Student: An arginine stands among the leucines of a helix at this site on a Trm112 family protein from a Planctomycetales bacterium. The target sequence is: MVNIADELLLRLQCPVTRQPLLNAKPHVLDRANDLINERKLTNRSGETVEDGLEHGLIDQAGLWLYAIRDGIVCLLADEAIALNHIGIQQDEAKE

The starting antibody Fv, numbered sequentially along each chain, is: VH: EVQLVESGGGLVQPGGSLRLSCAASGFTFSIYAMHWVRQAPGKGLEWVASIDPINGGTSYADSVKGRFTISADTSKNTAYLQMNSLRAEDTAVYYCARSAIFLLREGDIVPVLRYWGQGTLVTVSS VL: DIQMTQSPSSLSASVGDRVTITCRASQSISNELAWYQQKPGKAPKLLIYSASRLLSGVPSRFSGSRSGTDFTLTISSLQPEDFATYYCQQLYSYPWTFGQGTKVEIK

Backbone model:
């Protein structure tokens, strides 16, 4: 389990909203991974997300999720996962 | 969309100075590290310098330490490379670059250079 | 400083050939290696990061692998647009260093 330290998060931003990033809570990751296992999740480019998330970052507005896999985070707008598409409302994403 | 545009290259005599600019758009400039990489004509790539805009931390290749200074002006979304005491071996195309992909380490993130400008040519010749 | 020894320096190949390019690091660098493609007059383009991870949009004929300090870029079936110069780069420590490049030419 790799949470990114808060001081390192200062060096990152959401490529879609330009807002700060927060570590995703476990319930966000669990929901995303359920949909990935069912092959029901697409990213912003329309591609099916095929690999599960070990961890993730969300933007401060609670709109977008970015996967962390094998210690790598890709902050590319096309790879963003919309939180409302996994059934997570903005305020729920940060609980 | 991320765009990086280098400028300020030209012909300069040995011992002279130039300042290169890298104008950035499509992202919040103040939080992303910026990097300069150069390529001598017909040669390979050489990393030159990096700046972390959060803490102002800089790193330089040994070949340019003490002669080149990387800086950033967040109000202008522009990184600079001040090049002093230029030598013939500094002749190269100079690229600026920015990451969007990061390898996580304990206490650090390692940038992978995703976005590159088209470069600006510096020629140091008598 | 970490030296990246890239081989071969050039190769000639035909469309459809399997092409293999190697980089050897002078010390362990974990998986912290990237591969770039560069065409004449153009900036480098990122192909592969973390030794084996393909950037989205890069054709699947490109792949990367690691064995210890030896890293390999493979093009499974060379296409006309793949004639270019390829560079590896270690990201493990400053100063970041590149391999010398491998020019892939049409036979």
């Amino acid at each position: 389990m790799v949470n990114i330290a808060d001081e390192l998060l200062l060096r990152l931003q959401c490529p879609v909203t330009r807002q700060p990033l927060l570590n995703a809570k476990p319930h966000v990751l669990d929901r995303a991974n359920d949909l990935i296992n069912e092959r029901k999740l697409t990213n912003r480019s329309g591609e099916t997300v095929e690999d599960g998330l070990e961890h993730g970052l969300i933007d401060q507005a609670g709109l977008w999720l970015y996967a962390i896999r094998d210690g790598i985070v890709c902050l590319l707008a096309d790879e963003a996962i919309a939180l409302n598409h996994i059934g997570i409302q903005q305020d729920e994403a940060k609980e | 969309e991320v765009q990086l545009v280098e400028s300020g290259g030209g012909l300069v005599q040995p011992g002279g100075s130039l300042r290169l600019s890298c104008a950035a758009s499509g992202f919040t400039f103040s939080i992303y590290a910026m990097h300069w990489v150069r390529q001598a004509p017909g040669k390979g790539l050489e990393w030159v310098a990096s700046i972390d805009p959060i803490n102002g931390g800089t790193s330089y290749a040994d070949s340019v330490k003490g002669r080149f200074t990387i800086s950033a002006d967040t109000s202008k979304n522009t990184a600079y490379l001040q090049m002093n005491s230029l030598r013939a071996e500094d002749t190269a195309v100079y690229y600026c670059a920015r990451s969007a992909i990061f390898l996580l380490r304990e206490g650090d993130i390692v940038p992978v250079l995703r976005y590159w400008g088209q470069g600006t040519l510096v020629t140091v010749s008598s | 400083d970490i030296q990246m020894t890239q081989s071969p320096s050039s190769l000639s190949a035909s469309v459809g050939d399997r092409v293999t390019i190697t980089c050897r690091a002078s010390q362990s660098i974990s998986n912290e290696l990237a591969w770039y493609q560069q065409k004449p007059g153009k900036a480098p383009k990122l192909l592969i990061y973390s030794a084996s991870r393909l950037l989205s949009g890069v054709p699947s004929r490109f792949s990367g692998s690691r064995s210890g300090t030896d890293f390999t870029l493979t093009i499974s079936s060379l296409q006309p647009e793949d004639f270019a110069t390829y560079y590896c780069q270690q990201l493990y420590s400053y100063p970041w260093t590149f391999g010398q490049g491998t020019k892939v030419e049409i036979k």

How do the two meet?

Tutor: The structures and binding changes are all computed predictions, not measurements. That arginine is the target's Arg11. Nearby, the antibody's CDR-H3 runs along a target strand, hydrogen bonding backbone to backbone with Gly71, Val73 and Leu75. Each step is compared with the parent, the best design so far. Binder residues are marked VH or VL, and the rest are the target's.

Student: The first step changes VH Asp52 to Asn and VH Leu103 to Arg. In CDR-H2, VH Asp52 forms a salt bridge with Arg11, while VH Leu103 in CDR-H3 rests on Ile72. What happens?

Tutor: The calculation disfavors the pair, so the parent stays. The antibody docks differently, with VH Asn52 bonding to the Gly71 backbone and VH Arg103 lying against Cys74 and Leu76, its backbone bonded to Val73 and Leu75. Losing either the charge pair or the nonpolar contact could be responsible.

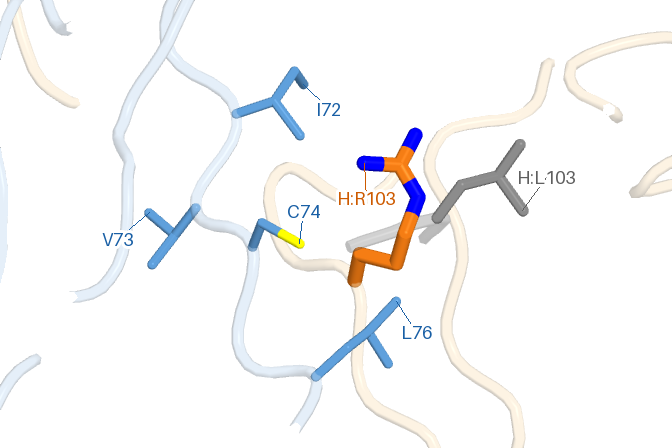
VH Leu103 to Arg near Ile72, Val73, Cys74 and Leu76, with the old binder laid onto the new pose, the old side chain gray, the new one orange and target residues blue. Each close-up shows one of several predicted models, with close polar atoms joined by dashes; the discussion ignores those that don't recur across predictions.

Student: What about VH Tyr32 to His with VH Gly107 to Ser? The CDR-H1 tyrosine touches Gln13 and bonds to its backbone, and the CDR-H3 glycine grazes Leu8.

Tutor: This is favored and becomes the parent. VH His32 keeps the backbone bond and packs against Leu12 and Leu75, while VH Ser107 still only grazes Leu8. VH Ile54 gains Leu12 and Gln13, and VH Ala100 gains Leu76, though VH Thr28 loses Gln13 and VH Ile31 loses Leu12. The new packing may help, but neither mutation can take the credit alone.

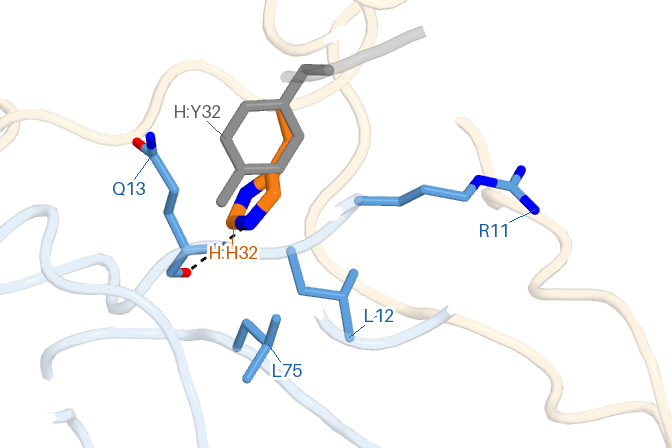
VH Tyr32 to His, with Arg11, Leu12, Gln13 and Leu75.

Student: In this parent, VH Asp108 of CDR-H3 has a salt bridge to Arg11. How does VH Asp108 to Glu fare?

Tutor: It is disfavored. The glutamate keeps the charge but makes no bridge, merely brushing Leu8. Its extra carbon may put the carboxylate out of position.

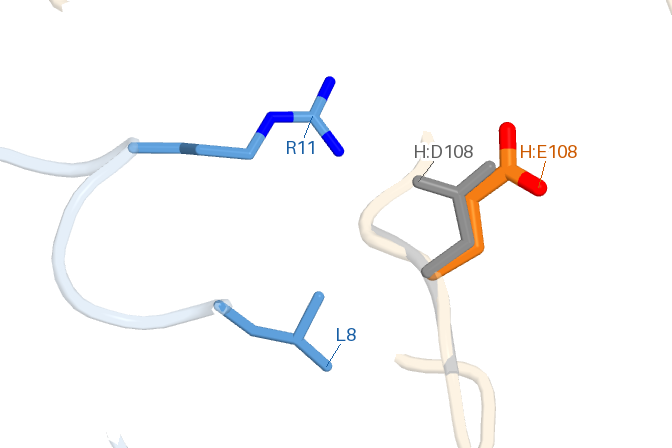
VH Asp108 to Glu, with Leu8 and Arg11.

Student: Next come VH Ile31 to Asn and VH Leu104 to Glu. The CDR-H1 isoleucine touches Gln13. The CDR-H3 leucine nestles among Ile4, Ile68, Gly71 and Val73, with a backbone bond to Gly71.

Tutor: The calculation strongly disfavors them. No reliable pose emerges, so there are no new contacts to read. Burying a carboxylate among nonpolar side chains is usually costly, which makes VH Glu104 my suspect, although VH Asn31 may contribute.

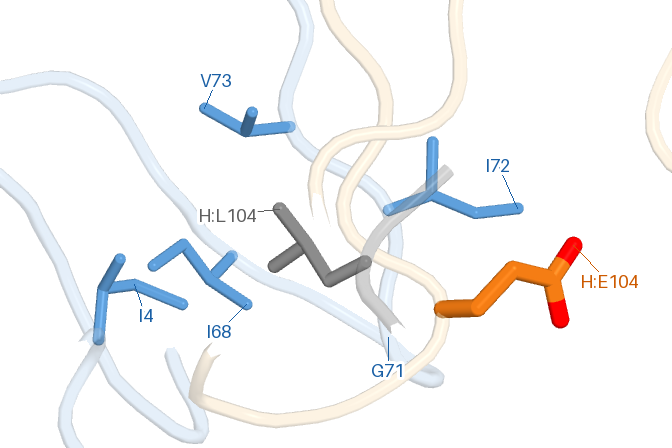
VH Leu104 to Glu, laid onto the parent's pose, with Ile4, Ile68, Gly71, Ile72 and Val73.

Student: Suppose the Arg11 partner changes another way, VH Asp108 to Ile?

Tutor: That is heavily disfavored. The isoleucine barely reaches Leu8 and cannot form the bridge. VH His32 also loses Leu75 and VH Ile54 loses Leu12 and Gln13, while VL Tyr49 picks up Cys74. A bulky nonpolar group here seems to unsettle packing well beyond its own position.

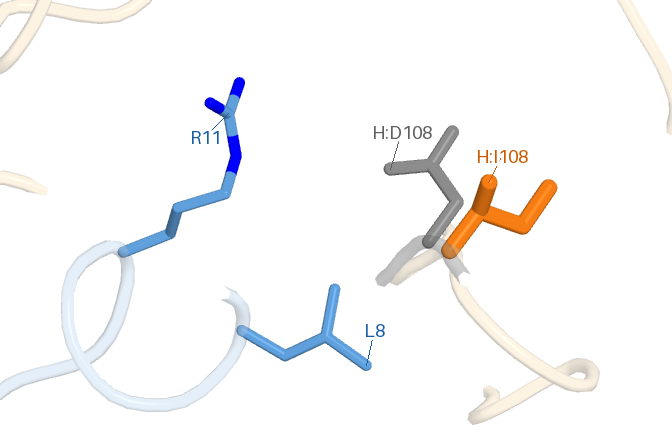
VH Asp108 to Ile, with Leu8 and Arg11.

Student: And VH Asp108 to Ile together with VH His32 to Thr? The aspartate pairs with Arg11, and the histidine contacts Leu12, Leu75 and the Gln13 backbone.

Tutor: Again the calculation disfavors it by a wide margin. The pose shifts, neither new residue holds a steady contact, and VH Ile54 and VH Ala100 lose their packing. Threonine may be too short to replace the ring, but the isoleucine is already very costly by itself.

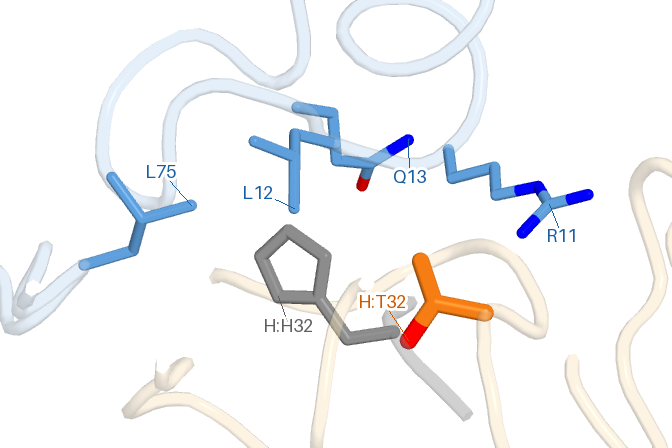
VH His32 to Thr, with Arg11, Leu12, Gln13 and Leu75.

Student: VH Phe27 in CDR-H1 makes only glancing contact with Pro15. What does VH Phe27 to Tyr do?

Tutor: It is favored and is carried forward. The tyrosine just skims Ala77. A hydroxyl may suit this exposed rim, but the contacts do not explain the gain.

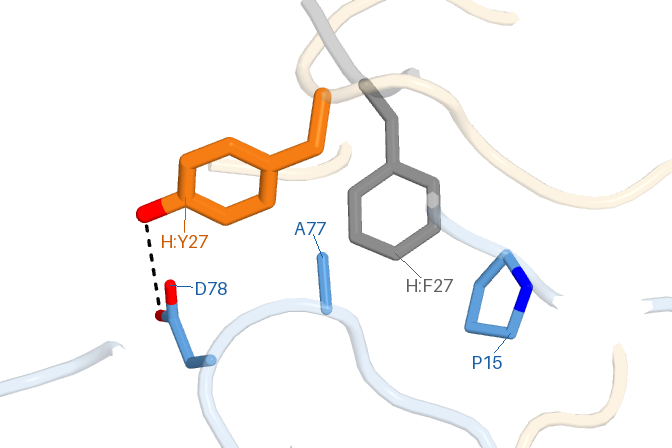
VH Phe27 to Tyr, with Pro15, Ala77 and Asp78.

Student: In CDR-L2, VL Ser50 lightly touches Ile72. What about VL Ser50 to Asn?

Tutor: The calculation favors it, and it joins the parent. The asparagine's contact with Ile72 is just as light, but VH Tyr27 now hydrogen bonds to Arg44. Any benefit may therefore be indirect, through a small adjustment of the fit.

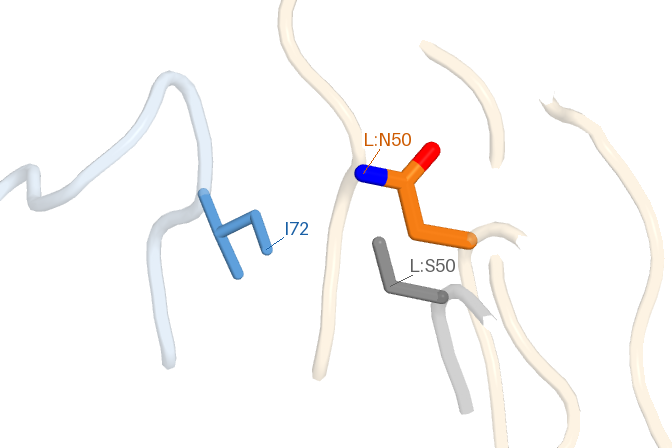
VL Ser50 to Asn, with Ile72.

Student: Then there is VH Ala100 to Leu, in CDR-H3. The alanine sits against Leu76 and shares a backbone bond with Leu75.

Tutor: This one is strongly disfavored. The leucine makes the same contacts, so they offer no explanation. My inference is that a larger side chain crowds a spot where the two backbones lie close together.

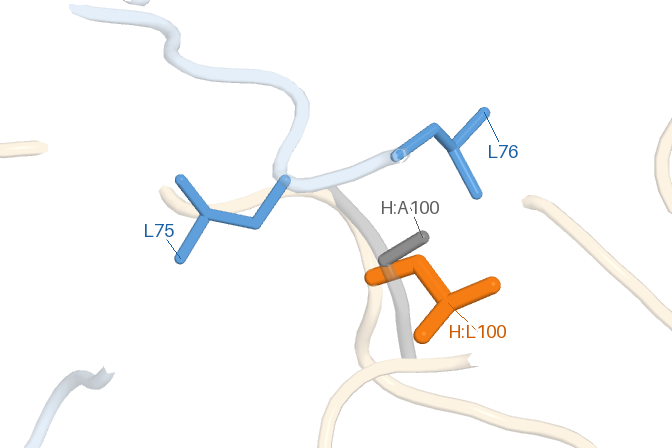
VH Ala100 to Leu, with Leu75 and Leu76.

Student: How about VH His32 to Tyr with VH Phe102 to Tyr? The histidine now touches Leu12 and bonds to the Gln13 backbone. The CDR-H3 phenylalanine lies on Leu12, Val73 and Leu75, with a backbone bond to Val73.

Tutor: The combination is disfavored. VH Tyr102 preserves all the phenylalanine's contacts, but VH Tyr32 only brushes Gln13, Pro15 and Leu75, and VH Tyr27 loses its bond to Arg44. Both rings work near Leu12 and Leu75, so perhaps enlarging both displaces CDR-H1.

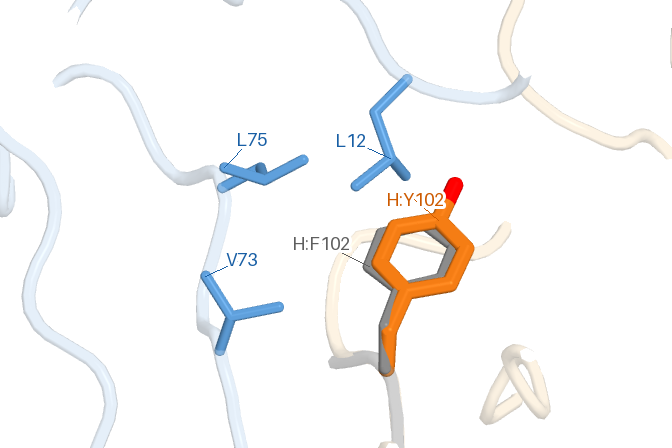
VH Phe102 to Tyr, with Leu12, Val73 and Leu75.

Student: Suppose VH His32 to Tyr comes with VL Tyr49 to Phe instead? The histidine has those same contacts, and the framework tyrosine leans on Ile72.

Tutor: The calculation is essentially indifferent, and the parent stands. VH Tyr32 keeps the Gln13 bond and packs against Leu12 and Leu75, while VL Phe49 still covers Ile72, apparently without needing a hydroxyl. VH Phe29 gains Arg18, but VL Arg53 loses its salt bridge to Asp70 and sits near the like-charged Arg69. Gains and losses may cancel.

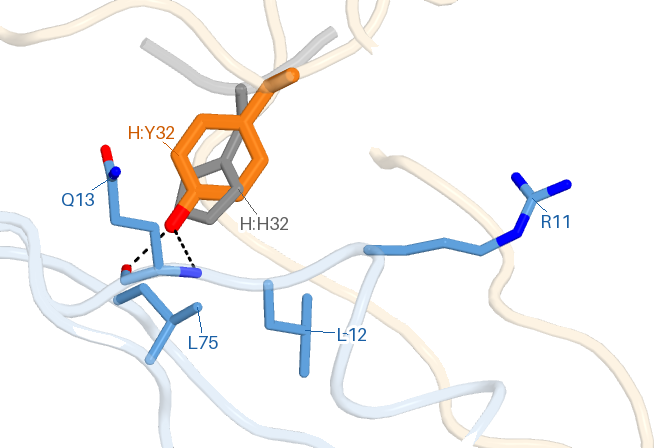
VH His32 to Tyr, with Arg11, Leu12, Gln13 and Leu75.

Student: And VH His32 to Tyr with VH Leu103 to Met? The histidine again starts on Leu12 and Gln13, and the leucine on Ile72.

Tutor: That pairing is disfavored. VH Tyr32 holds Leu12 and Gln13, and VH Met103 stays on Ile72. A few contacts appear, including VH Thr28 with Gln13, but the bond from VH Tyr27 to Arg44 goes. Flexible methionine may fit less well than leucine, though this step cannot isolate it.

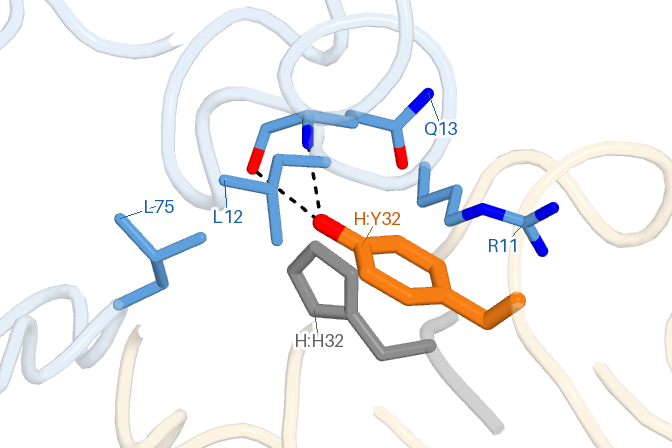
VH His32 to Tyr, with Arg11, Leu12, Gln13 and Leu75.

Student: In this parent, VH Ile54 of CDR-H2 just grazes Leu10, Arg11 and Leu12. What follows from VH Ile54 to Asp?

Tutor: The calculation disfavors it. The aspartate skims Leu10 and Arg11 without forming a salt bridge. It probably pays for shedding water beside the leucines and gets little in return.

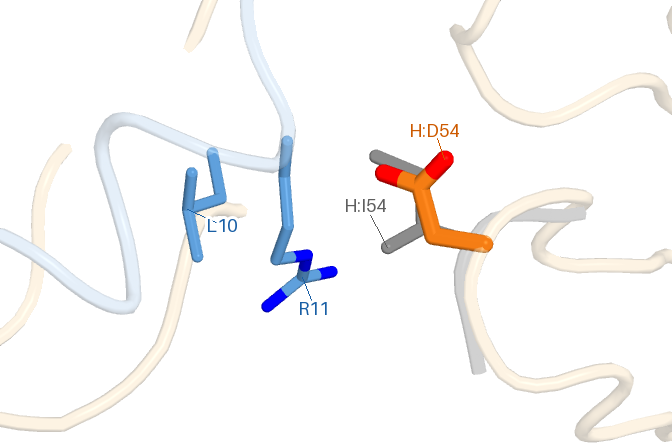
VH Ile54 to Asp near Leu10 and Arg11, with the old binder laid onto the new pose.

Student: Now take VH Tyr27 to Asn with VH Phe102 to Tyr. The tyrosine bonds to Arg44 and packs against it and Ala77. The phenylalanine still lies on Leu12, Val73 and Leu75.

Tutor: The pair is favored and becomes the parent. VH Asn27 barely reaches Asp78, so the Arg44 bond appears dispensable, and VH Tyr102 keeps the old ring's contacts. VH Ile31 gains Pro15, while VH His32 leaves Leu12 and bonds to the Leu75 backbone. CDR-H1 may settle better, but the two mutations' shares are unknown.

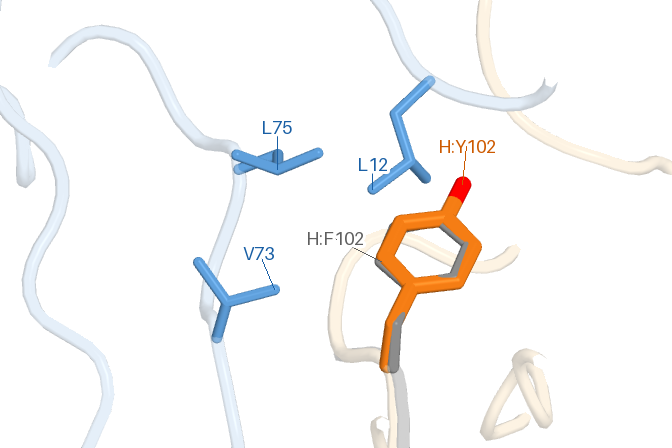
VH Phe102 to Tyr, with Leu12, Val73 and Leu75.

Student: VH Asp108 still pairs with Arg11. What about VH Asp108 to Thr?

Tutor: The calculation finds little difference, so the aspartate stays. Threonine only brushes Leu8 and Arg11, and VH Ile109 loses its backbone hydrogen bond to Arg11. The salt bridge is thus not essential in this parent. Considering glutamate and isoleucine too, being small and polar may matter more than charge, although those two come from an earlier parent.

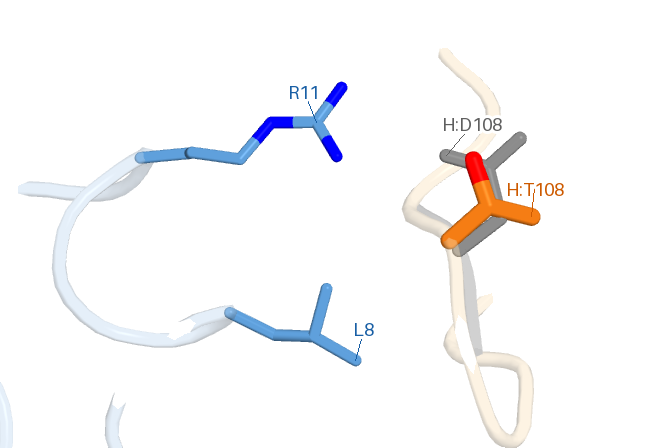
VH Asp108 to Thr, with Leu8 and Arg11.

Student: Which design is best overall?

Tutor: The one carrying VH Phe27 to Asn, VH Tyr32 to His, VH Phe102 to Tyr, VH Gly107 to Ser and VL Ser50 to Asn. The calculation strongly favors it over the start, and its interface is predicted with confidence. Its sequence is: VH: EVQLVESGGGLVQPGGSLRLSCAASGNTFSIHAMHWVRQAPGKGLEWVASIDPINGGTSYADSVKGRFTISADTSKNTAYLQMNSLRAEDTAVYYCARSAIYLLRESDIVPVLRYWGQGTLVTVSS VL: DIQMTQSPSSLSASVGDRVTITCRASQSISNELAWYQQKPGKAPKLLIYNASRLLSGVPSRFSGSRSGTDFTLTISSLQPEDFATYYCQQLYSYPWTFGQGTKVEIK

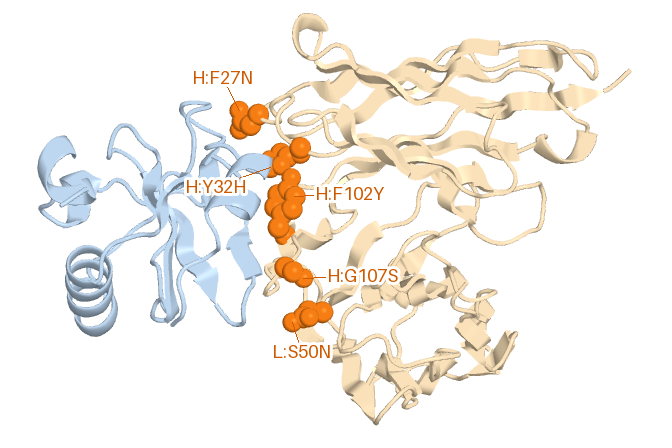
The whole final complex, with the target pale blue, the binder pale orange and side chains that differ from the start as orange spheres.

Student: So what does this target want from a binder?

Tutor: The predictions favor a CDR-H3 whose backbone pairs with Gly71, Val73 and Leu75 while its side chains cover the nonpolar surface around them. That means a small alanine at VH 100, an aromatic ring at VH 102 over Leu12, Val73 and Leu75, and leucines at VH 103 on Ile72 and at VH 104 among Ile4, Ile68 and Val73. Near Arg11, they favor a short polar residue at VH 108, either aspartate or threonine, and isoleucine over aspartate at VH 54. Histidine serves at VH 32, with tyrosine tolerated in some combinations. Asparagine suits VL 50, and either phenylalanine or tyrosine at VL 49 covers Ile72.

The predictions argue against bulk at VH 100, against glutamate or isoleucine at VH 108, and against assuming that an acid near Arg11 will form a bridge. Charges at VH 103 and VH 104 also look unwise, though that evidence comes only from paired mutations.